Side-chain changes in a minibinder against a Mop domain-containing protein

The target is a bacterial Mop domain-containing protein.

Target sequence: MKTSARNVFHGKVVAVRSGAVNDEVELSVEGGQTIVASITQASTEKLGLKPGVEAMALIKASFVLLMNDAEDYLLSTRNQFNGTVAKVTPGAVNAEVLVDLPGGAGITSIVTMGSVDKLQLAPGKKVTAIVKAMHVILAVSK

Starting binder sequence: SENIVWNDDLAQQLRAIWADARENGNQDEVDEFKEFVRDFFSDMVASGGMTQAEADEFMAMMDAES

Folding the sequences together gives this model.
Amino acid sequence: MKTSARNVFHGKVVAVRSGAVNDEVELSVEGGQTIVASITQASTEKLGLKPGVEAMALIKASFVLLMNDAEDYLLSTRNQFNGTVAKVTPGAVNAEVLVDLPGGAGITSIVTMGSVDKLQLAPGKKVTAIVKAMHVILAVSK
Amino acid sequence: SENIVWNDDLAQQLRAIWADARENGNQDEVDEFKEFVRDFFSDMVASGGMTQAEADEFMAMMDAES
Repeated sequence: MKTSARNVFHGKVVAVRSGAVNDEVELSVEGGQTIVASITQASTEKLGLKPGVEAMALIKASFVLLMNDAEDYLLSTRNQFNGTVAKVTPGAVNAEVLVDLPGGAGITSIVTMGSVDKLQLAPGKKVTAIVKAMHVILAVSK
Repeated sequence: SENIVWNDDLAQQLRAIWADARENGNQDEVDEFKEFVRDFFSDMVASGGMTQAEADEFMAMMDAES
């Protein structure tokens, strides 16, 4: 199992919200989800990120955190995706967990085997995938 | 068809995550992030979006800082 696995989402910028240091860029991705990235204002300008621009979001699989759906209260993270576990591929220390999202997209998480046991991850389990906005890498697509 | 081209903005984004990993992560997290970047660069070099020299330079910076 490759712990360096990544998620790639193709989409279109729908909003850029300026902050004190960083901008928040909202990307509407295939499958209907919105992904929020936090990048510097310099990067927003250099990449030409504005509504309508096509871009990709890249997310390291181990940066995708999973929690039980029963923890539905609001968190401070900008990316919270409700989904259903499709597959768990166990390894010695870690497992690769594929989560189906509404609209047909998928997101892969790498969690410890302890987390698999604690969260009772198995196909059909409802979970929430959590990604910090600073962990989303934006690249402009062709 | 989504060929990613290496540029200063990608470098800046990776450096920010790297800085966070060094400051707040344990050694396993630091090592895992370096392997992630190495694999990402390998893909970009293979697709023509990055030169091997550019990849080597960034990896050397990460090695020197870890």

All structures and binding outcomes here are computed predictions, not measurements.

The first variant carries Phe36Leu in helix 2 of the binder. The starting design has no reliable placement on the target, so Phe36 has no contacts to assign. With this mutation, predicted binding drops. The variant cannot be placed reliably either, leaving the loss unexplained, and the start remains the running best.

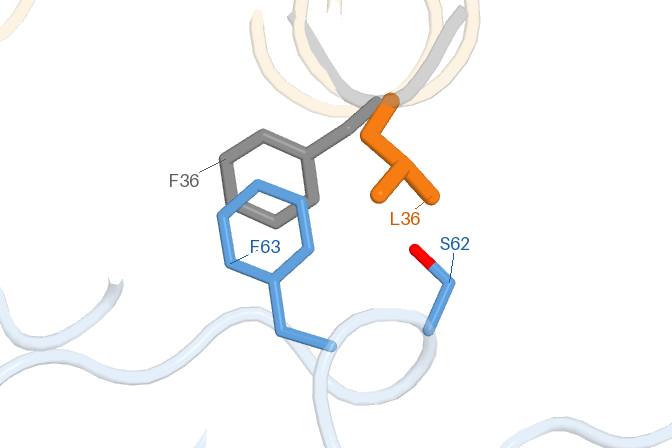
Phe36Leu near target Ser62 and Phe63, with the old binder laid onto the new pose, the old side chain gray, the new one orange and target residues blue. Only one of the repeated predictions is pictured each time, with dashes for its possible hydrogen bonds; the text goes by what most predictions agree on, which may be fewer bonds.

Ile17Ser puts a small polar side chain in helix 1, where the isoleucine likewise has no assignable partners. The prediction is a regression from the running best. The placement stays uncertain, so contacts offer no explanation, and Ile17 is kept.

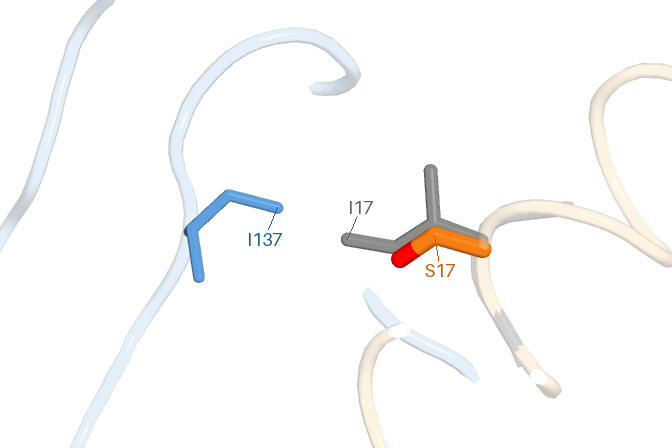
Ile17Ser near target Ile137, with the old binder laid onto the new pose.

Asn3Tyr/Glu32Asp alters the binder's opening loop and helix 2, neither of which has defined contacts yet. The pair is predicted to strengthen binding and becomes the running best. A definite pose now appears: Tyr3 lies against target Lys142, with a hydrogen bond between their backbones, while Asp32 forms a salt bridge with target Lys60 and a hydrogen bond to target Ser62. The shorter acid may position its charge better, but this variant cannot divide the credit between the mutations.

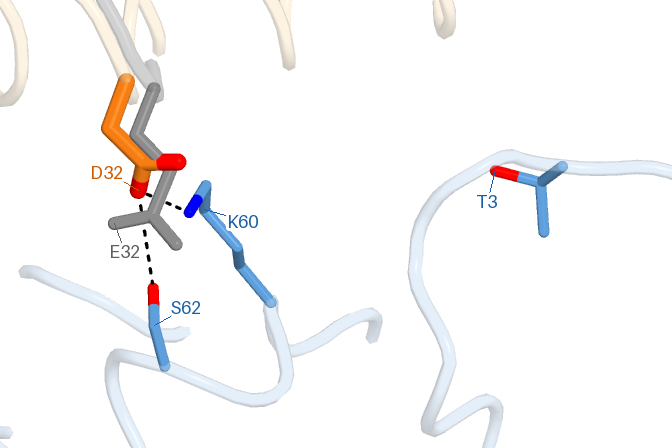
Glu32Asp with target Thr3, Lys60 and Ser62.

Tyr3Asn/Gln12Glu/Phe40Leu replaces the tyrosine beside target Lys142, a helix 1 glutamine that hydrogen-bonds to target Thr40 and Ser43, and a helix 2 phenylalanine that touches target Thr3 and Leu58 and has a backbone hydrogen bond with Ser4. Swap these in and the design is expected to bind much like the running best, so none is retained. Asn3 keeps the backbone bond, which needs no particular side chain, and Glu12 only grazes the target. Leu40 and Phe36 meet target Arg6, and binder Asp39 gains a salt bridge with target Lys2. Gains and losses may cancel.

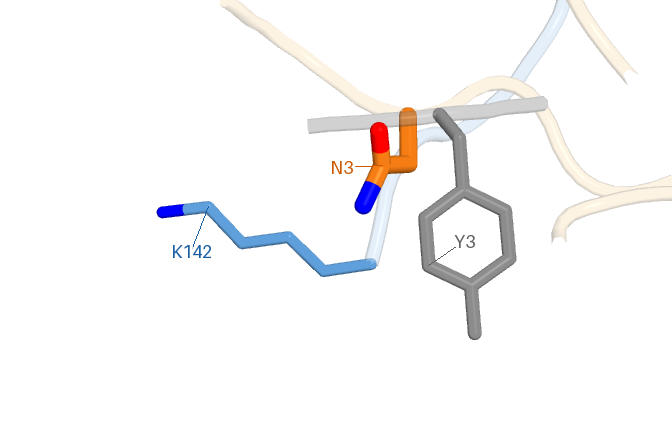
Tyr3Asn with target Lys142.

Phe36Met/Phe40Tyr changes two rings on helix 2. Phe36 rests against target Ser4, Ala5, Lys60 and Ile137, and Phe40 against target Thr3 and Leu58. The outcome is a greatly destabilized complex in the model, and the pair is discarded. The binder no longer settles in a dependable position. Losing the ring at 36 or adding a hydroxyl at 40 could each disturb the fit.

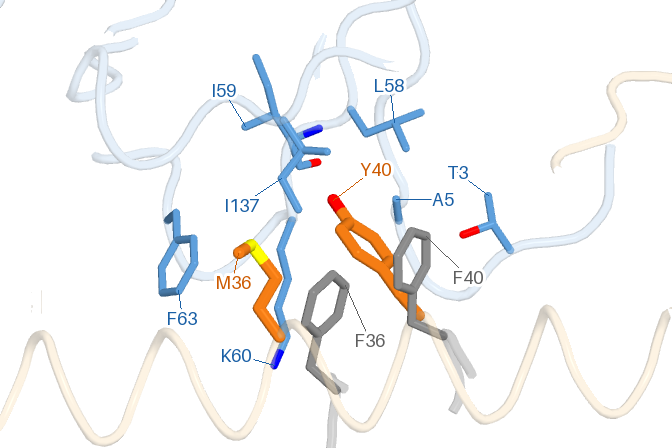
Phe36Met/Phe40Tyr with target Thr3, Ala5, Leu58, Lys60 and Ile137.

Phe36Trp enlarges the ring that contacts target Ser4, Ala5, Lys60 and Ile137. Modelled binding holds about steady, and the running best keeps its phenylalanine. Trp36 still reaches target Ala5, Lys60 and Ile137, suggesting that the site accepts a larger aromatic group but gains little from it in this setting.

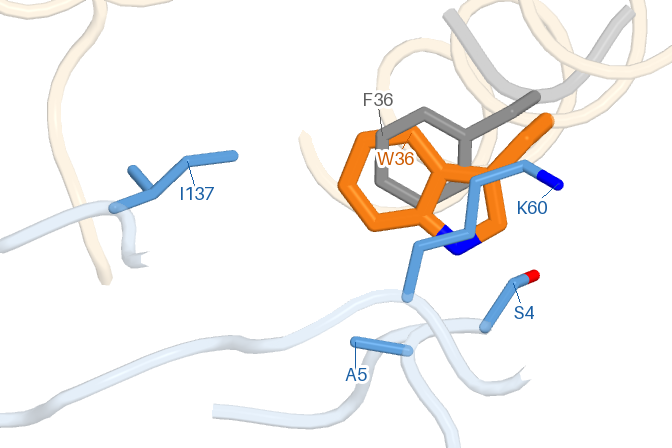
Phe36Trp with target Ser4, Ala5, Lys60 and Ile137.

Tyr3Asn/Phe36Trp/Phe40Leu combines that enlargement with replacement of the rings next to target Lys142 and target Thr3 and Leu58. The computed result is an improvement on the running best, and all three mutations are carried forward. Trp36 now hydrogen-bonds to the target backbone at Ser4 and Ala5 and nestles against Ser4, Arg6, Lys60 and Ile137. Leu40 touches target Arg6, while Asn3 makes only glancing contact. Elsewhere, binder Phe33 meets target Lys60, Asp39 hydrogen-bonds to target Ser4, and Asp43 forms a salt bridge with target Arg6.

Each mutation has already appeared in a variant that made little difference, so they may depend on one another. Perhaps the smaller residue at 40, one helical turn away, lets tryptophan use its ring NH, a hydrogen-bond donor that phenylalanine lacks.

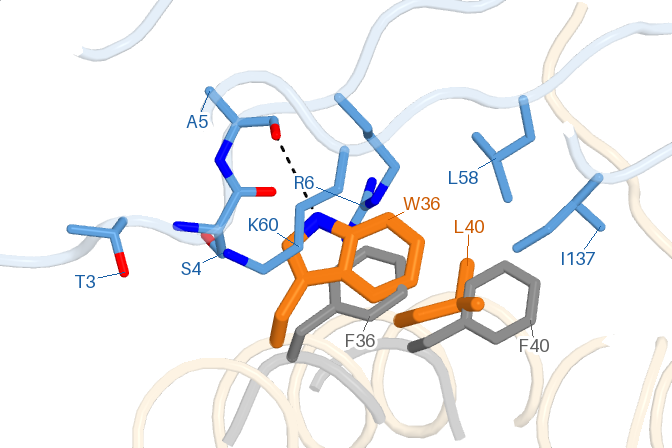
Phe36Trp and Phe40Leu with target Ser4, Ala5, Arg6, Leu58, Lys60 and Ile137.

Asp9Ala removes a helix 1 carboxylate that lies against target Ser43, Lys46 and Leu47. It is predicted to strengthen binding greatly and joins the running best. Ala9 has the same neighbours, so the contacts alone do not explain the gain. Despite the nearby lysine, Asp9 makes no salt bridge, and it probably pays for shedding water with little in return. Alanine would avoid that cost, suit the target leucine and favor the helix.

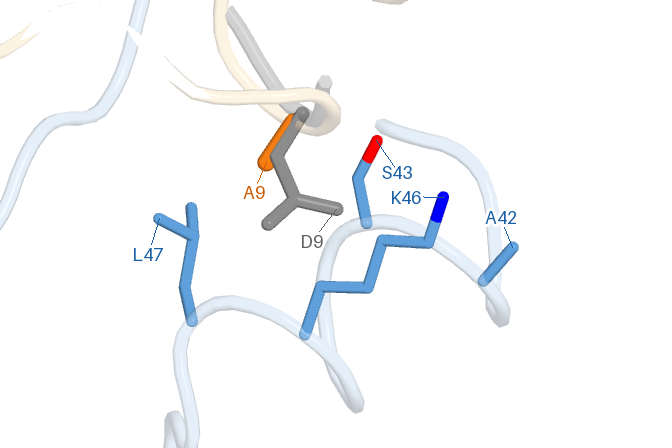
Asp9Ala with target Ala42, Ser43, Lys46 and Leu47.

Trp36Gln/Asp43Gln replaces the ring that bonds to the backbone of target Ala5 and contacts Arg6, Lys60 and Ile137, along with the helix 2 acid paired with target Arg6. With both swapped in, the design is expected to be a far weaker binder and is set aside. It has no trustworthy pose. Glutamine can form hydrogen bonds but supplies neither a broad flat surface nor a charge, and either loss could matter.

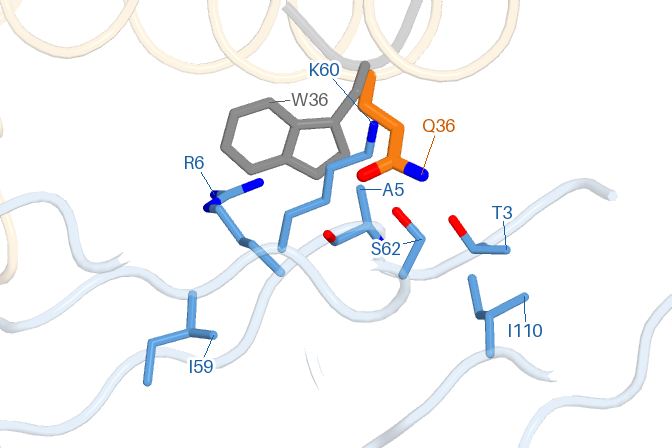
Trp36Gln with target Thr3, Ala5, Arg6, Lys60 and Ser62.

Gln12Glu, now alone, adds a charge to the residue that hydrogen-bonds to target Thr40 and Ser43. This leaves the modelled complex about as stable as before, and Gln12 stays. Glu12 keeps those bonds and still leans on Thr40, probably because the target's hydroxyl groups can donate to either an amide or a carboxylate.

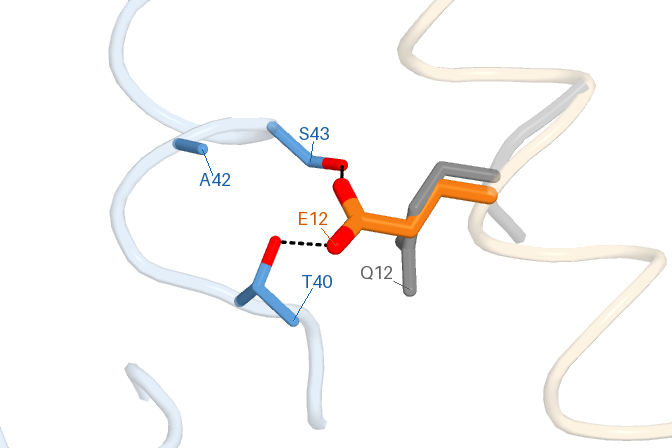
Gln12Glu with target Thr40, Ala42 and Ser43.

Trp36Met exchanges the ring set among target Ala5, Arg6, Lys60 and Ile137 for a flexible hydrophobic chain. Predicted binding falls sharply, so Trp36 is kept. Met36 touches target Ser4, Arg6 and Lys60 but loses Ile137 and the bond to the Ala5 backbone. This single mutation suggests that hydrophobicity is not enough here: the ring's shape and hydrogen bond probably count too.

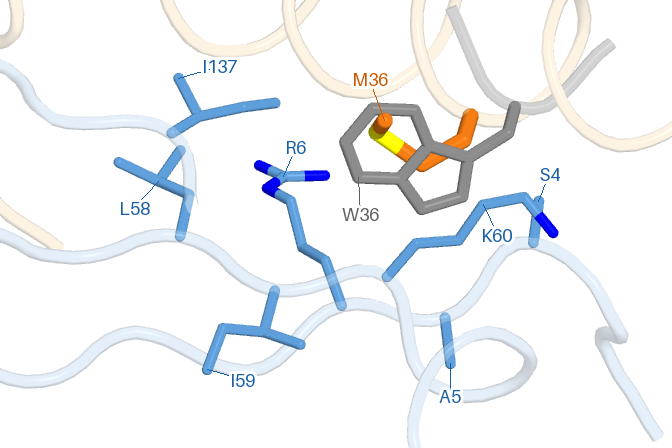
Trp36Met with target Ser4, Ala5, Arg6, Lys60 and Ile137.

Asp20Asn/Asp32Leu/Asp43Leu neutralizes three acids. Asp20, in helix 1, touches target Met134, while Asp32 and Asp43 pair with target Lys60 and Arg6 respectively. The prediction is a large regression from the running best, which stands. Asn20 still meets Met134, but the salt bridges are gone, with Leu32 lying against target Thr3 and Leu43 against target Arg6. Lost charge pairing is the likeliest cause, although no mutation is isolated.

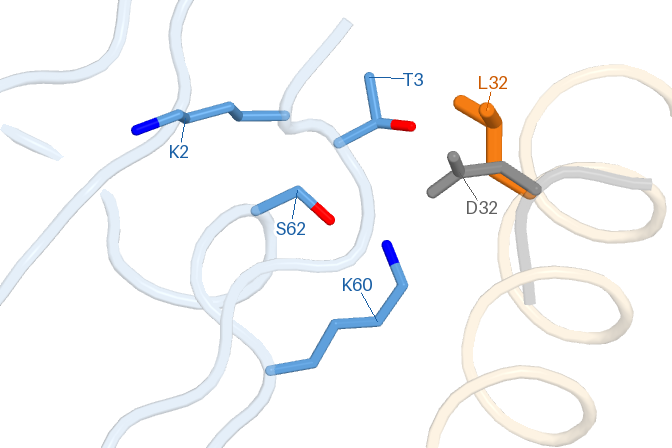
Asp32Leu with target Lys2, Thr3, Lys60 and Ser62.

Glu2Pro/Asn3Asp/Asn7Asp alters the opening loop, where Glu2 contacts target Val8, Asn3 has no lasting partner and Asn7 brushes target Leu47. The set is predicted to leave binding essentially unchanged and is not adopted. Pro2 has no stable contact, Asp3 meets target Met56 as binder Ile4 loses it, and Asp7 only skims target Lys46 and Leu47. These loop contacts seem to contribute little.

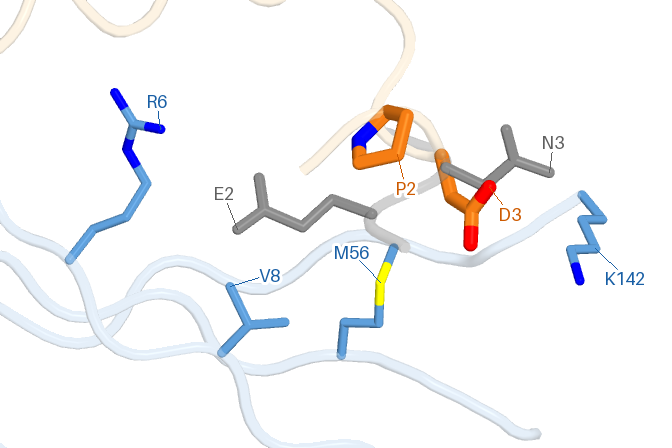
Glu2Pro and Asn3Asp with target Arg6, Val8, Met56 and Lys142.

Glu2Asp/Asn7Asp/Trp36Phe changes the loop residues beside target Val8 and Leu47, together with the tryptophan bonded to target Ala5. Make these swaps and the design ends up a weaker binder in the model, so none is kept. Asp2 hydrogen-bonds to target His10 and Asp7 remains peripheral. Phe36 retains target Lys60 and Ile137 but loses Arg6 and the backbone bond. Given the loop's earlier tolerance, the smaller ring is the probable cause, though Asp2 could contribute.

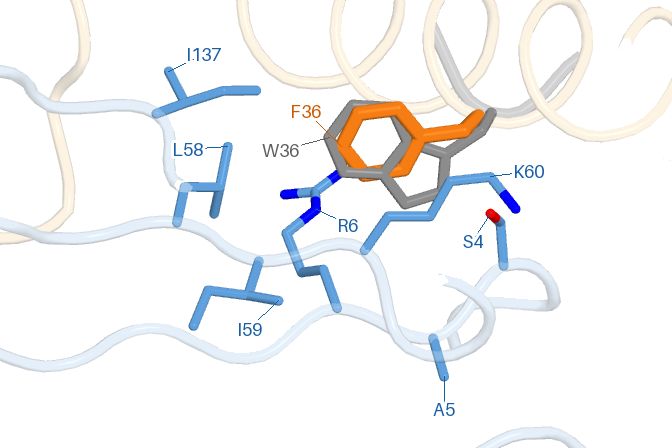
Trp36Phe with target Ser4, Ala5, Arg6, Lys60 and Ile137.

Leu40Asp places an acid where leucine rests against target Arg6. The computed outcome is a strongly destabilized complex, and Leu40 stays. Asp40 does form a salt bridge with Arg6, which shows that a new ion pair need not be a gain. The arginine already has a partner in the running best, binder Asp43, and nonpolar cover from leucine may be worth more than another charge that is costly to bury.

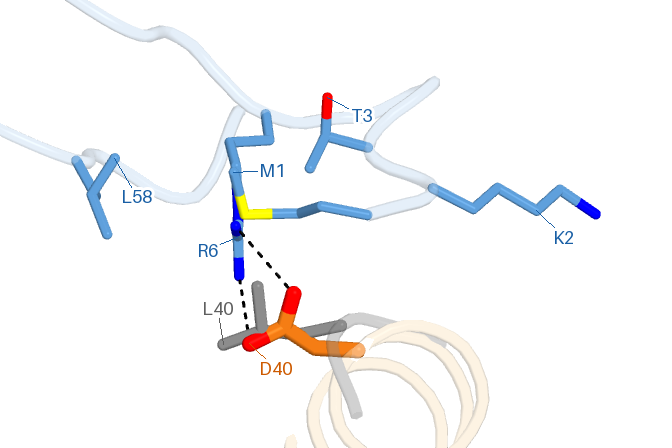
Leu40Asp with target Met1, Lys2, Thr3, Arg6 and Leu58.

Asp32Leu/Asp39Ala/Asp43Ser replaces the helix 2 acids paired with target Lys60 and Arg6, plus Asp39, which only lightly contacts target Lys2 and Arg6. Modelled binding drops steeply, and the acids are retained. Leu32 again meets target Thr3, Ala39 stays marginal and Ser43 hydrogen-bonds to target Arg6. Both variants that remove the charges at 32 and 43 together fare badly, which supports a role for the salt bridges without showing which matters more.

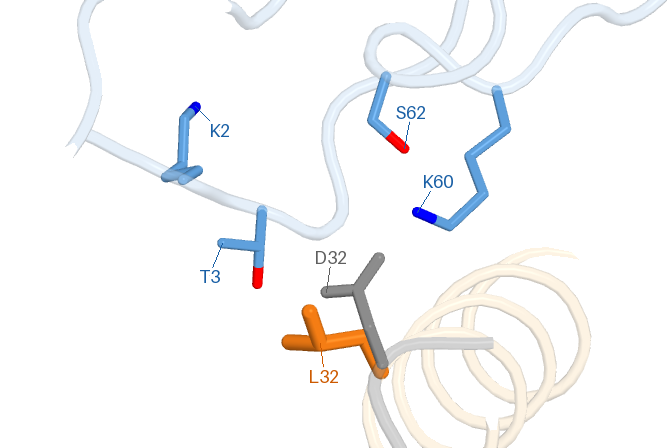
Asp32Leu beside target Lys2, Thr3, Lys60 and Ser62.

Ile17Leu/Glu35Gln/Leu40Thr changes the isoleucine seated against target Phe63, His135 and Ile137, a helix 2 glutamate with no persistent contact, and the leucine on target Arg6. The prediction is a regression from the running best, and the mutations are dropped. Leu17 keeps the same partners and Gln35 remains unengaged, but Thr40 hardly reaches Arg6. Lost nonpolar contact at 40 would agree with the aspartate result, although the different branching at 17 may also matter.

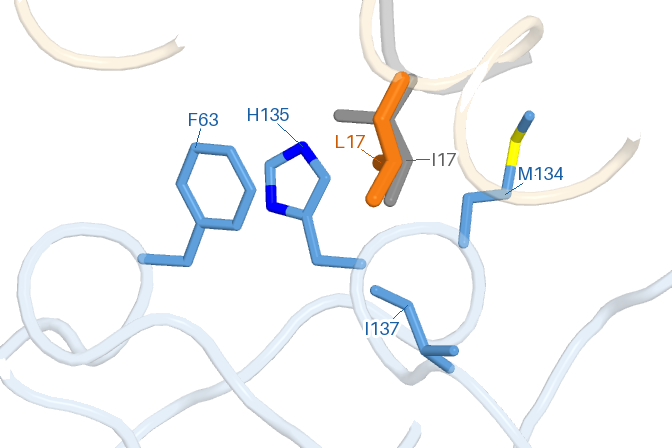
Ile17Leu with target Phe63, Met134, His135 and Ile137.

The best design overall differs from the start by Asp9Ala/Glu32Asp/Phe36Trp/Phe40Leu, position 3 having returned to asparagine. It is predicted to bind far better than the start, and its interface is modelled with confidence.

Final binder sequence: SENIVWNDALAQQLRAIWADARENGNQDEVDDFKEWVRDLFSDMVASGGMTQAEADEFMAMMDAES

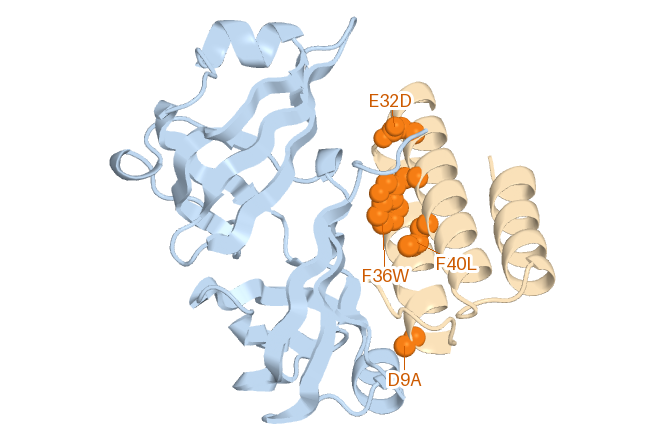
The whole final complex, with the target pale blue, the binder pale orange and side chains that differ from the start as orange spheres.

Against this target, the predictions favor a helix 2 that presents nonpolar side chains between two acids. Trp36 is central, contacting target Arg6, Lys60 and Ile137 and bonding to the backbone of Ala5. Its advantage appears alongside Leu40, which covers target Arg6, while binder Phe33 lies against target Lys60 and Phe63. On either side, Asp32 pairs with target Lys60 and Asp43 with target Arg6.

On helix 1, they favor a small, uncharged alanine at 9, facing target Ser43, Lys46 and Leu47, and accept glutamine or glutamate at 12 for target Thr40 and Ser43. Hydrophobic Ile17 suits target Phe63, His135 and Ile137. Gln13 also contacts target Ile39 and Ile137 and bonds to the backbone of Leu138, though no variant tests it. The opening loop appears forgiving. The changes to avoid, as modelled, are aspartate at 9, serine at 17, a smaller or nonaromatic residue at 36, a short polar or acidic residue at 40, and the joint loss of the acids at 32 and 43.